The surface covered by this antibody Fv lay mainly along two helices of its target, a DUF4258 domain-containing protein from unclassified Euryarchaeota. One helix ended in a run of polar residues, the other exposed a largely hydrophobic face, and neighbouring loops and strands formed the rim. Every structure and binding effect described here was computed, not measured.

Target sequence: MIIYKDLKKLKEDVTKLIQDSQYIIQWHHIKPLHPEIEKIDVISTLLYGKYAVDKHVEWRYLSWSKLTLRKKLVRVVFEVRKNNGKKIIVVTAFEEE

Starting Fv: VH: EVQLLESGGGLVQPGGSLRLSCAASGLTFSNSDMTWVRQAPGKGLEWVSGIESESGSTYYADSVKGRFTISRDNSKNTLYLQMNSLRAEDTAVYYCAKGVINPYTMAYWGQGTLVTVSS VL: DIQMTQSPSSLSASVGDRVTITCRSSQGVLFLLAWYQQKPEKAPQSLIYAIDILHSGVPSRFSGSGSGTDFTLTISNLQPEDFATYYCQQGFSTPGTFGGGTKVEIK

Modelled complex:
């Protein structure tokens, strides 16, 4: 698990990792509860969204954006793991009420 | 460093066939959506075909649908384009490219291989 | 197919100039808009993806903007190596359509 003290650096890393396809979206978590969420919603939110650290897990981050295919705000919950290179792990994503 | 190297271009008669290859290095090929883009002499860029890494879904421009087949071999880090029933209009430089997000917009490009379809 | 209309088709500029190239899509493409640079007899190179995100190694004098159907590539402080042809492309739906290109020439 990589801990980021600067969310601007986190967003820079995330952008590069997306460019190089270094991400895994945990669809088995997302689709059963949030079947409407598509890859474009997740990627748009990571690229354009606001970022925050999770309140309880210091290596977990939140991003949210309306610039998606959804009508409502999309929230993405993710981590950056280092296992033979950096990779984004999208833990879950959903449309906020 | 990402490198994409196309091969298999050449001169072929109308109605003939060619198979293009693209050897990839410096990227995680099995995670990469891949694309073929062509450029006729003195003309602009035209998207030809794409293949998704996760689903293996393939997509084609209408001008090549039914004649061209995109495929990949992840064990060899290689992308292919099988071109059948070639026409003079297929004459172009063919570029291999790695997609960004999907197999339409590109992150990295190869150097191209020339295909000439002429009697 | 989504039509992509670039303008101008060519322009002349001097080193140090600020140039603007526009791209208009026939329908909305969300954020899936990219820009490429191509020099004569060379392969294209990726400049910008997702409207405004620079590819690694692209100088900061390049910038992208826009939304909906109207998009812009801006080159500030034009350099000798920037004289090239520029293409936009939508990646929202198949086929991933390119614009017709804009040739940037030395004045």

Numbering is sequential along each chain and follows no antibody scheme. Binder residues are marked heavy or light.

At the start, heavy Lys98 and Tyr108 of CDR-H3 hydrogen-bonded to the polar stretch from target Gln19 to Ser21, while light Tyr49, His55 and Ser56 also gathered around target Gln19. On the other helix, heavy Ile101 lay against target Ile43, and light Phe31 against target Ile40, Ser44 and Tyr48. This design was the first reference, meaning the best so far, on which each round was built and against which it was judged.

Round 1 introduced heavy I101M/light F31E, which was predicted to weaken the complex greatly. Heavy Ile101 had combined its packing with a backbone hydrogen bond to target Lys39, and light Phe31 in CDR-L1 had covered mostly nonpolar surface. The variant could not be placed reliably on the target, so its contacts were unknown. A carboxylate on that surface was a plausible liability, though the more flexible methionine may also have contributed.

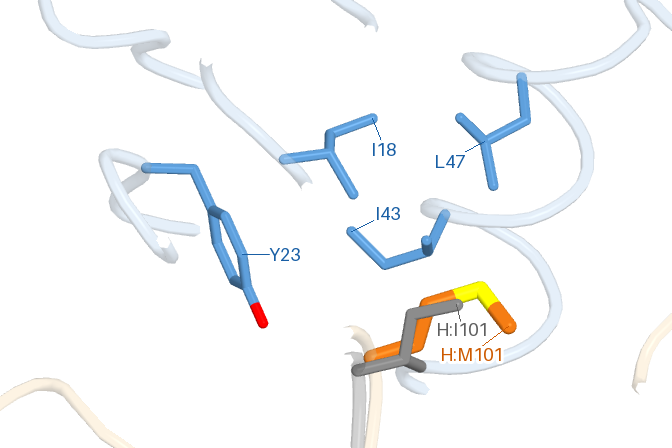
Heavy I101M is shown near target Ile18, Tyr23, Ile43 and Leu47, with the old side chain gray, the new one orange and the target residues blue. Dashes in these pictures mark polar contacts in a single prediction; the discussion ignores those that don't recur across predictions.

As a result of heavy D33Q/I101Q in round 2, predicted affinity fell sharply. Heavy Asp33 in CDR-H1 had only grazed target Lys39, and again no dependable binding mode emerged. The pair removed a negative charge near that lysine and put a polar amide where isoleucine had met target Ile43. Either could have been costly.

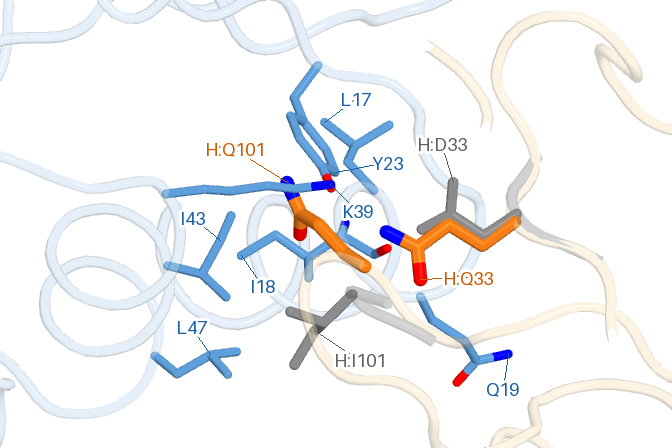
Heavy D33Q/I101Q is laid onto the earlier design's pose, near target Ile18, Lys39, Ile43 and Leu47.

After heavy I101N/light S56Y in round 3, the computed affinity was much lower. Light Ser56 in CDR-L2 had bonded to target Gln19 through its backbone, but the new complex was too uncertain to show whether tyrosine did likewise. Methionine, glutamine and asparagine at heavy 101 had now all accompanied large losses. That suggested a need for a branched hydrophobic side chain, although none was tested alone.

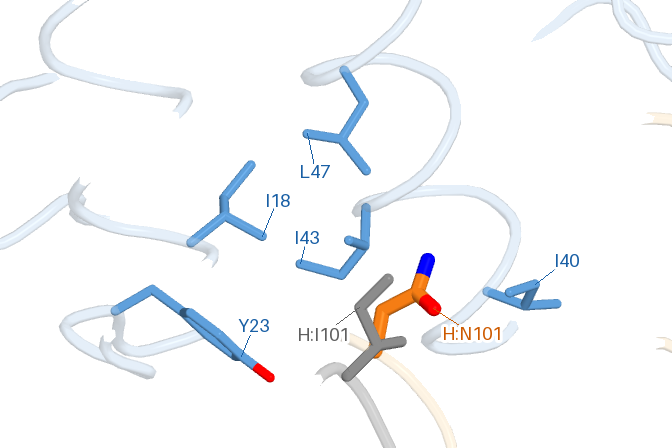
Heavy I101N is shown with target Ile18, Tyr23, Ile40, Ile43 and Leu47.

With heavy N31H/light H55Q in round 4, affinity was expected to decrease. Heavy His31 brushed target Ser21 and Lys87 just as the asparagine had. Light Gln55 kept the histidine's packing against target Gln19 and added a hydrogen bond to it, so the contacts did not explain the loss.

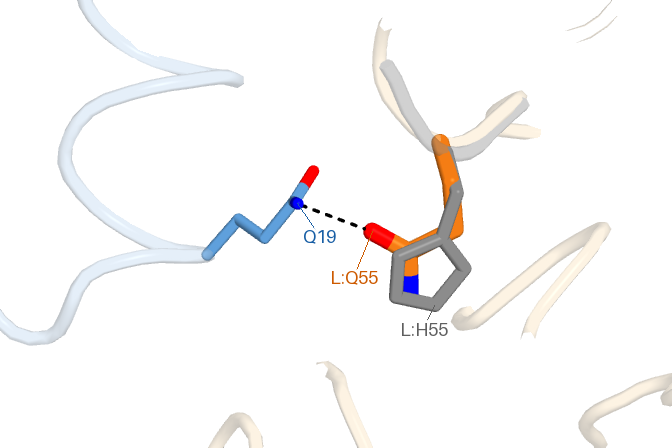
Light H55Q is shown beside target Gln19.

All told, the heavy S32G/light Y49I variant of round 5 was modelled as binding far more weakly. Heavy 32 remained marginal to target Ser21. Light Tyr49, a framework residue, had hydrogen-bonded to the backbone of target Thr15, whereas isoleucine, shorter and without a hydroxyl, kept only the packing against target Gln19. Heavy Lys98 also lost its contact with target Asp20, and heavy Tyr108 its bond to target Gln19. New contacts from light Ile53 and Leu54 apparently did not compensate. The tyrosine may have helped seat both chains, though a more flexible CDR-H1 could share the blame.

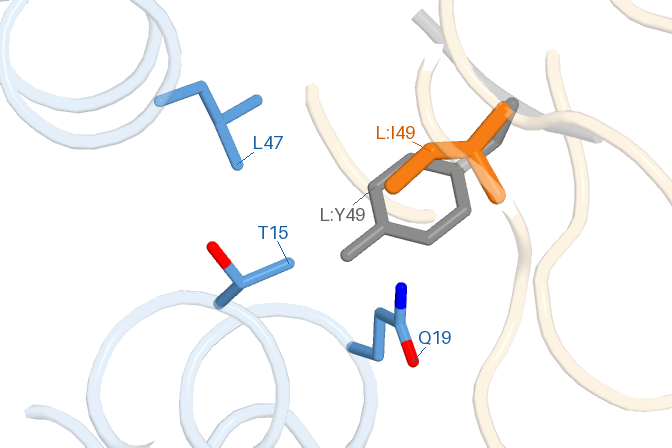
Light Y49I is shown with target Thr15, Gln19 and Leu47.

Once heavy E54G/light L30Y was engineered in for round 6, the Fv was predicted to be a tighter partner, and it became the reference. Light Leu30 had rested against target Thr68 and Leu69. Tyrosine kept those contacts, reached target Ile40, and hydrogen-bonded to target Asp41 and the backbone of target Leu67 and Leu69. A long ring with a polar tip seemed well suited to spanning helix and loop. Heavy Gly54 merely gave up a glancing contact with target Trp27, making the tyrosine the likelier, though unproven, source of the gain.

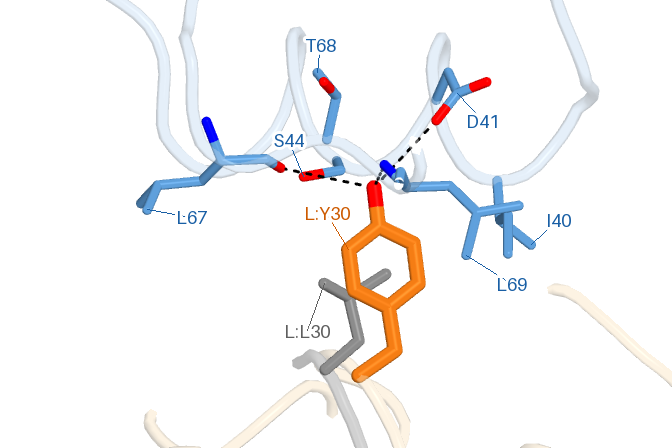
Light L30Y is shown with target Ile40, Asp41, Ser44, Leu67, Thr68 and Leu69.

Round 7 brought light A50L/L54Y/S56T, which was expected to weaken the complex. Light Leu50 retained alanine's backbone bond to target Tyr48 and added packing there. Light Thr56 preserved serine's bonds to target Gln19, while light Tyr54 lost leucine's faint contact with that residue. Elsewhere, the gains included a salt bridge from heavy Asp33 to target Lys39, but light Tyr30 let go of target Ile40 and Asp41, and heavy Lys98 of target Asp20. Extra bulk in CDR-L2 may have shifted the Fv, and the reference stood.

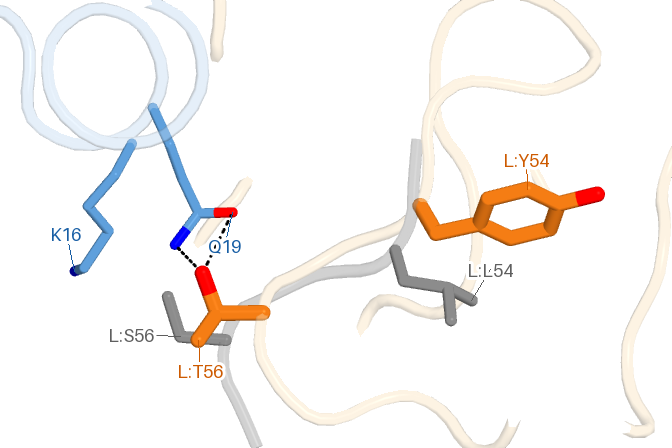
Light L54Y/S56T is shown beside target Lys16 and Gln19.

As a result of heavy T28D/N102T in round 8, predicted affinity increased, and both replacements were carried forward. Heavy Thr28 in CDR-H1 had hydrogen-bonded to target Gln22. Aspartate kept that bond, packed against the same residue and formed a salt bridge with target Lys87, so complementary charge at the rim was a reasonable explanation. Heavy 102 made no lasting target contact in either form, but an indirect effect through CDR-H3 remained possible. Light Phe31 also gained a contact with target Leu47.

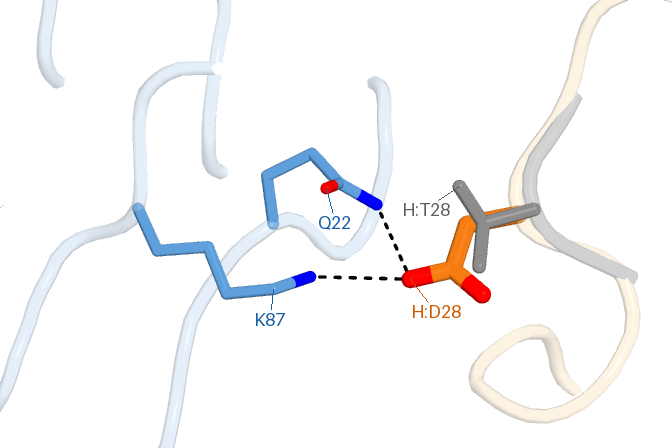
Heavy T28D is shown with target Gln22 and Lys87.

After light Y30L/A50V in round 9, the computed affinity was far lower. In the current reference, light Tyr30 lay against target Ile40 and Leu69, without its earlier hydrogen bonds, and leucine reached only Leu69. Light Val50 kept the backbone bond to target Tyr48, while light Asp52 and Ile53 gained contacts nearby. The result supported the value of a ring spanning helix and loop, but this was also another loss involving a larger residue at light 50.

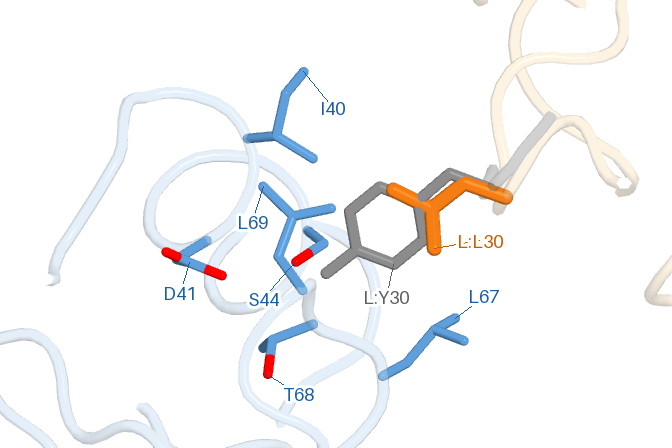
Light Y30L is shown near target Ile40, Asp41, Ser44 and Leu67 to Leu69.

With heavy V100F/light Y30K/light Y49R in round 10, affinity was expected to drop steeply. Heavy Val100 had sat against target Gln19, light Tyr30 against target Ile40 and Leu69, and light Tyr49 against target Gln19 while bonding to the backbone of Thr15. No trustworthy arrangement was found for the variant. Trading both rings for flexible cations could have spoiled the packing, and phenylalanine could have crowded target Gln19.

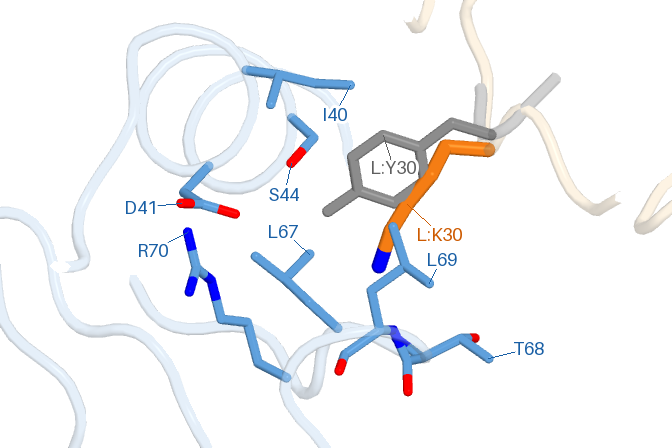
Light Y30K is shown near target Ile40, Asp41, Ser44 and Leu67 to Arg70.

The heavy N31L/heavy G54E/light H55N variant of round 11 was modelled as binding more strongly and became the reference. Heavy Leu31 exchanged asparagine's bond to the backbone of target Ser21 for packing against target Lys87, presumably along its aliphatic stem. The restored heavy Glu54 skimmed target Trp27, and light Asn55 lay against target Gln19 as histidine had. Heavy Asp28 lost its hold on target Gln22, but heavy Tyr108 gained a bond to target Lys16, and light Tyr49 settled against target Ile18 and Leu47. The benefit may have come from closer seating overall, which could not be assigned to any one replacement.

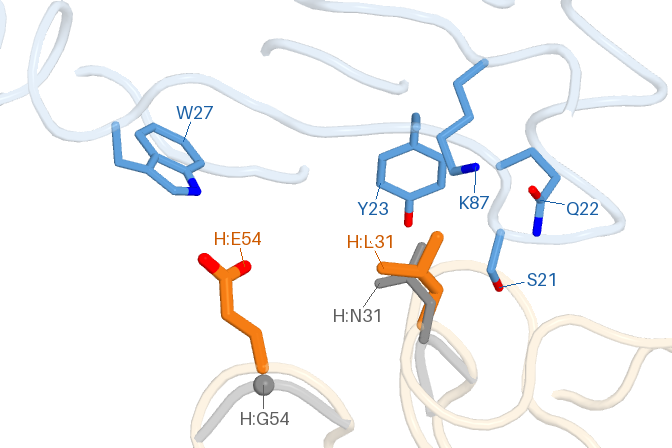
Heavy N31L/G54E is shown with target Ser21, Gln22, Tyr23, Trp27 and Lys87.

With heavy K98T/light F31H built in for round 12, the Fv was predicted to be a much looser partner. Heavy Lys98 had bonded to target Ser21 and the backbone of Gln19 while lying against Asp20, and the short threonine made no stable contact. Light Phe31 had by then covered target Ile40, Ile43, Ser44, Leu47 and Tyr48, of which the more polar histidine retained only Tyr48. Both the polar stretch and the hydrophobic face thus lost contacts, which gains in CDR-H1 evidently could not offset.

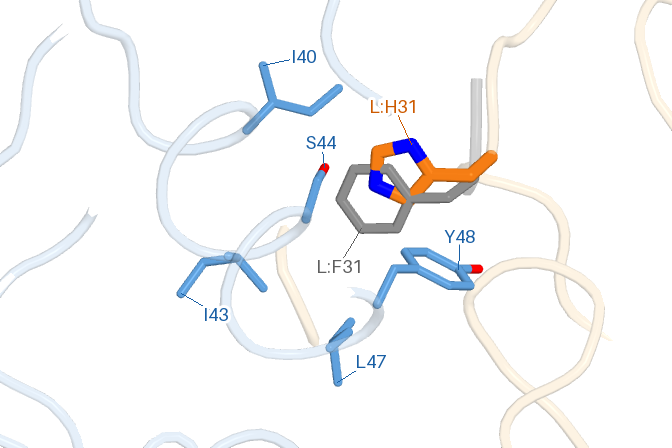
Light F31H is shown with target Ile40, Ile43, Ser44, Leu47 and Tyr48.

Round 13 introduced heavy E54Y/light F31T/light N55Y, which was expected to weaken the complex severely. Heavy Tyr54 made fuller contact with target Trp27 than glutamate had, but light Tyr55 scarcely met target Gln19. Light Thr31 hydrogen-bonded to target Ser44 and still touched Tyr48, yet left Ile40, Ile43 and Leu47 behind. The salt bridge from heavy Asp28 also disappeared. As with histidine, a smaller polar group at light 31 seemed a poor substitute for broad hydrophobic cover.

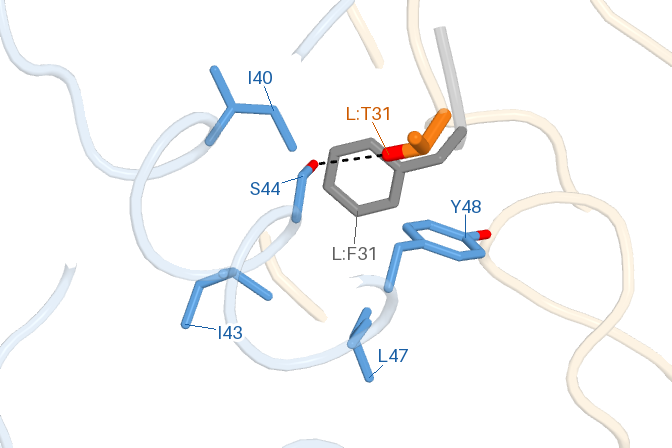
Light F31T is shown with target Ile40, Ile43, Ser44, Leu47 and Tyr48.

As a result of heavy S32R/G99F in round 14, predicted affinity decreased greatly. Both original residues were small and lay just within reach of target Ser21. The variant gave no reliable complex to inspect, but such large side chains may not have fitted beside that loop. Losing glycine could also have altered the shape of CDR-H3.

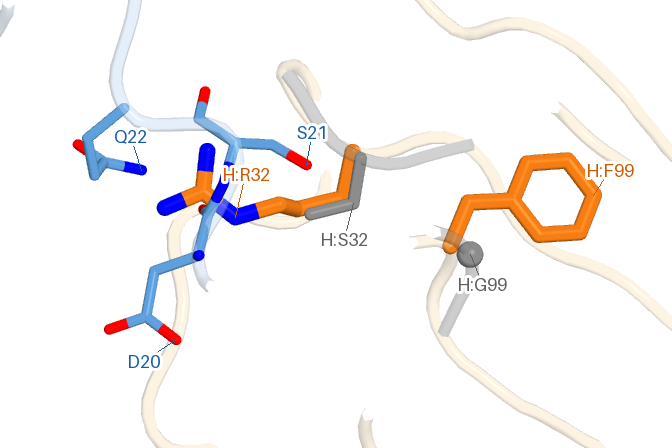
Heavy S32R/G99F is laid onto the earlier design's pose, beside target Asp20, Ser21 and Gln22.

After heavy V100I/light Y30F in round 15, the computed affinity was lower. Heavy Ile100 met target Gln19 as valine had, and light Phe30 added target Ser44 and Leu67 to the tyrosine's contacts. Further off, heavy Glu54 gained a bond to target Trp27, while heavy Tyr108 lost packing with target Asp20, and light Tyr49 with target Ile18. These mixed changes gave no clear explanation, and either the missing hydroxyl or the added bulk in CDR-H3 might have been responsible.

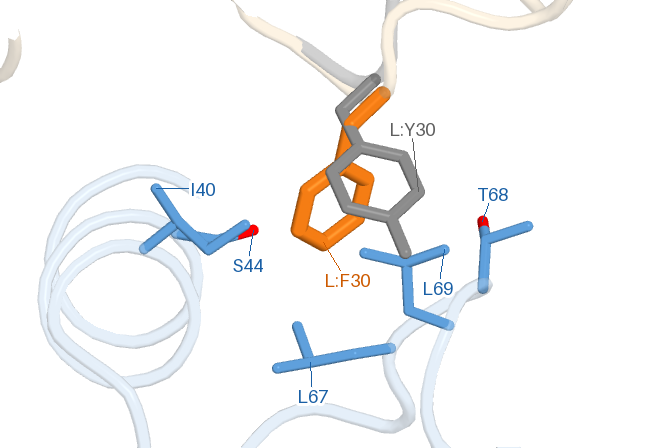
Light Y30F is shown with target Ile40, Ser44, Leu67, Thr68 and Leu69.

The best design overall was the reference from round 11, which carried heavy T28D/N31L/N102T and light L30Y/H55N. It was predicted to bind far better than the starting Fv, and its interface was modelled with confidence.

Final Fv: VH: EVQLLESGGGLVQPGGSLRLSCAASGLDFSLSDMTWVRQAPGKGLEWVSGIESESGSTYYADSVKGRFTISRDNSKNTLYLQMNSLRAEDTAVYYCAKGVITPYTMAYWGQGTLVTVSS VL: DIQMTQSPSSLSASVGDRVTITCRSSQGVYFLLAWYQQKPEKAPQSLIYAIDILNSGVPSRFSGSGSGTDFTLTISNLQPEDFATYYCQQGFSTPGTFGGGTKVEIK

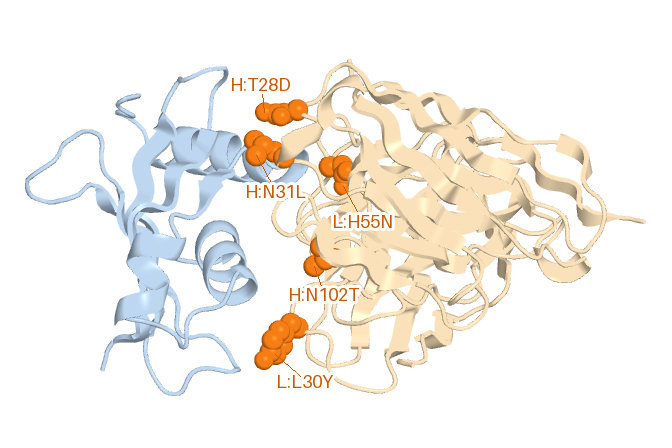
The whole final complex is shown with the target pale blue, the binder pale orange and the side chains that differ from the start as orange spheres.

Since replacements always came in groups, the preferences at single positions remained inferences. On the hydrophobic helix, the predictions favored a broad nonpolar ring, light Phe31, and a branched aliphatic side chain, heavy Ile101, with light Tyr30 bridging to target Leu69. Around target Gln19 and Asp20, they favored long side chains that could both pack and hydrogen-bond, namely heavy Lys98, heavy Tyr108 and light Tyr49, supported by compact residues such as heavy Val100 and light Asn55 and Ser56. At the rim, target Lys87 appeared to suit an acid at heavy 28 and a leucine at heavy 31. The predictions disfavored designs with polar residues at light 31 or heavy 101, shorter ones at heavy 98 or light 49, or added bulk at heavy 32, 99 and 100 or light 50. New contacts at the edges did not make up for loosening the central ones.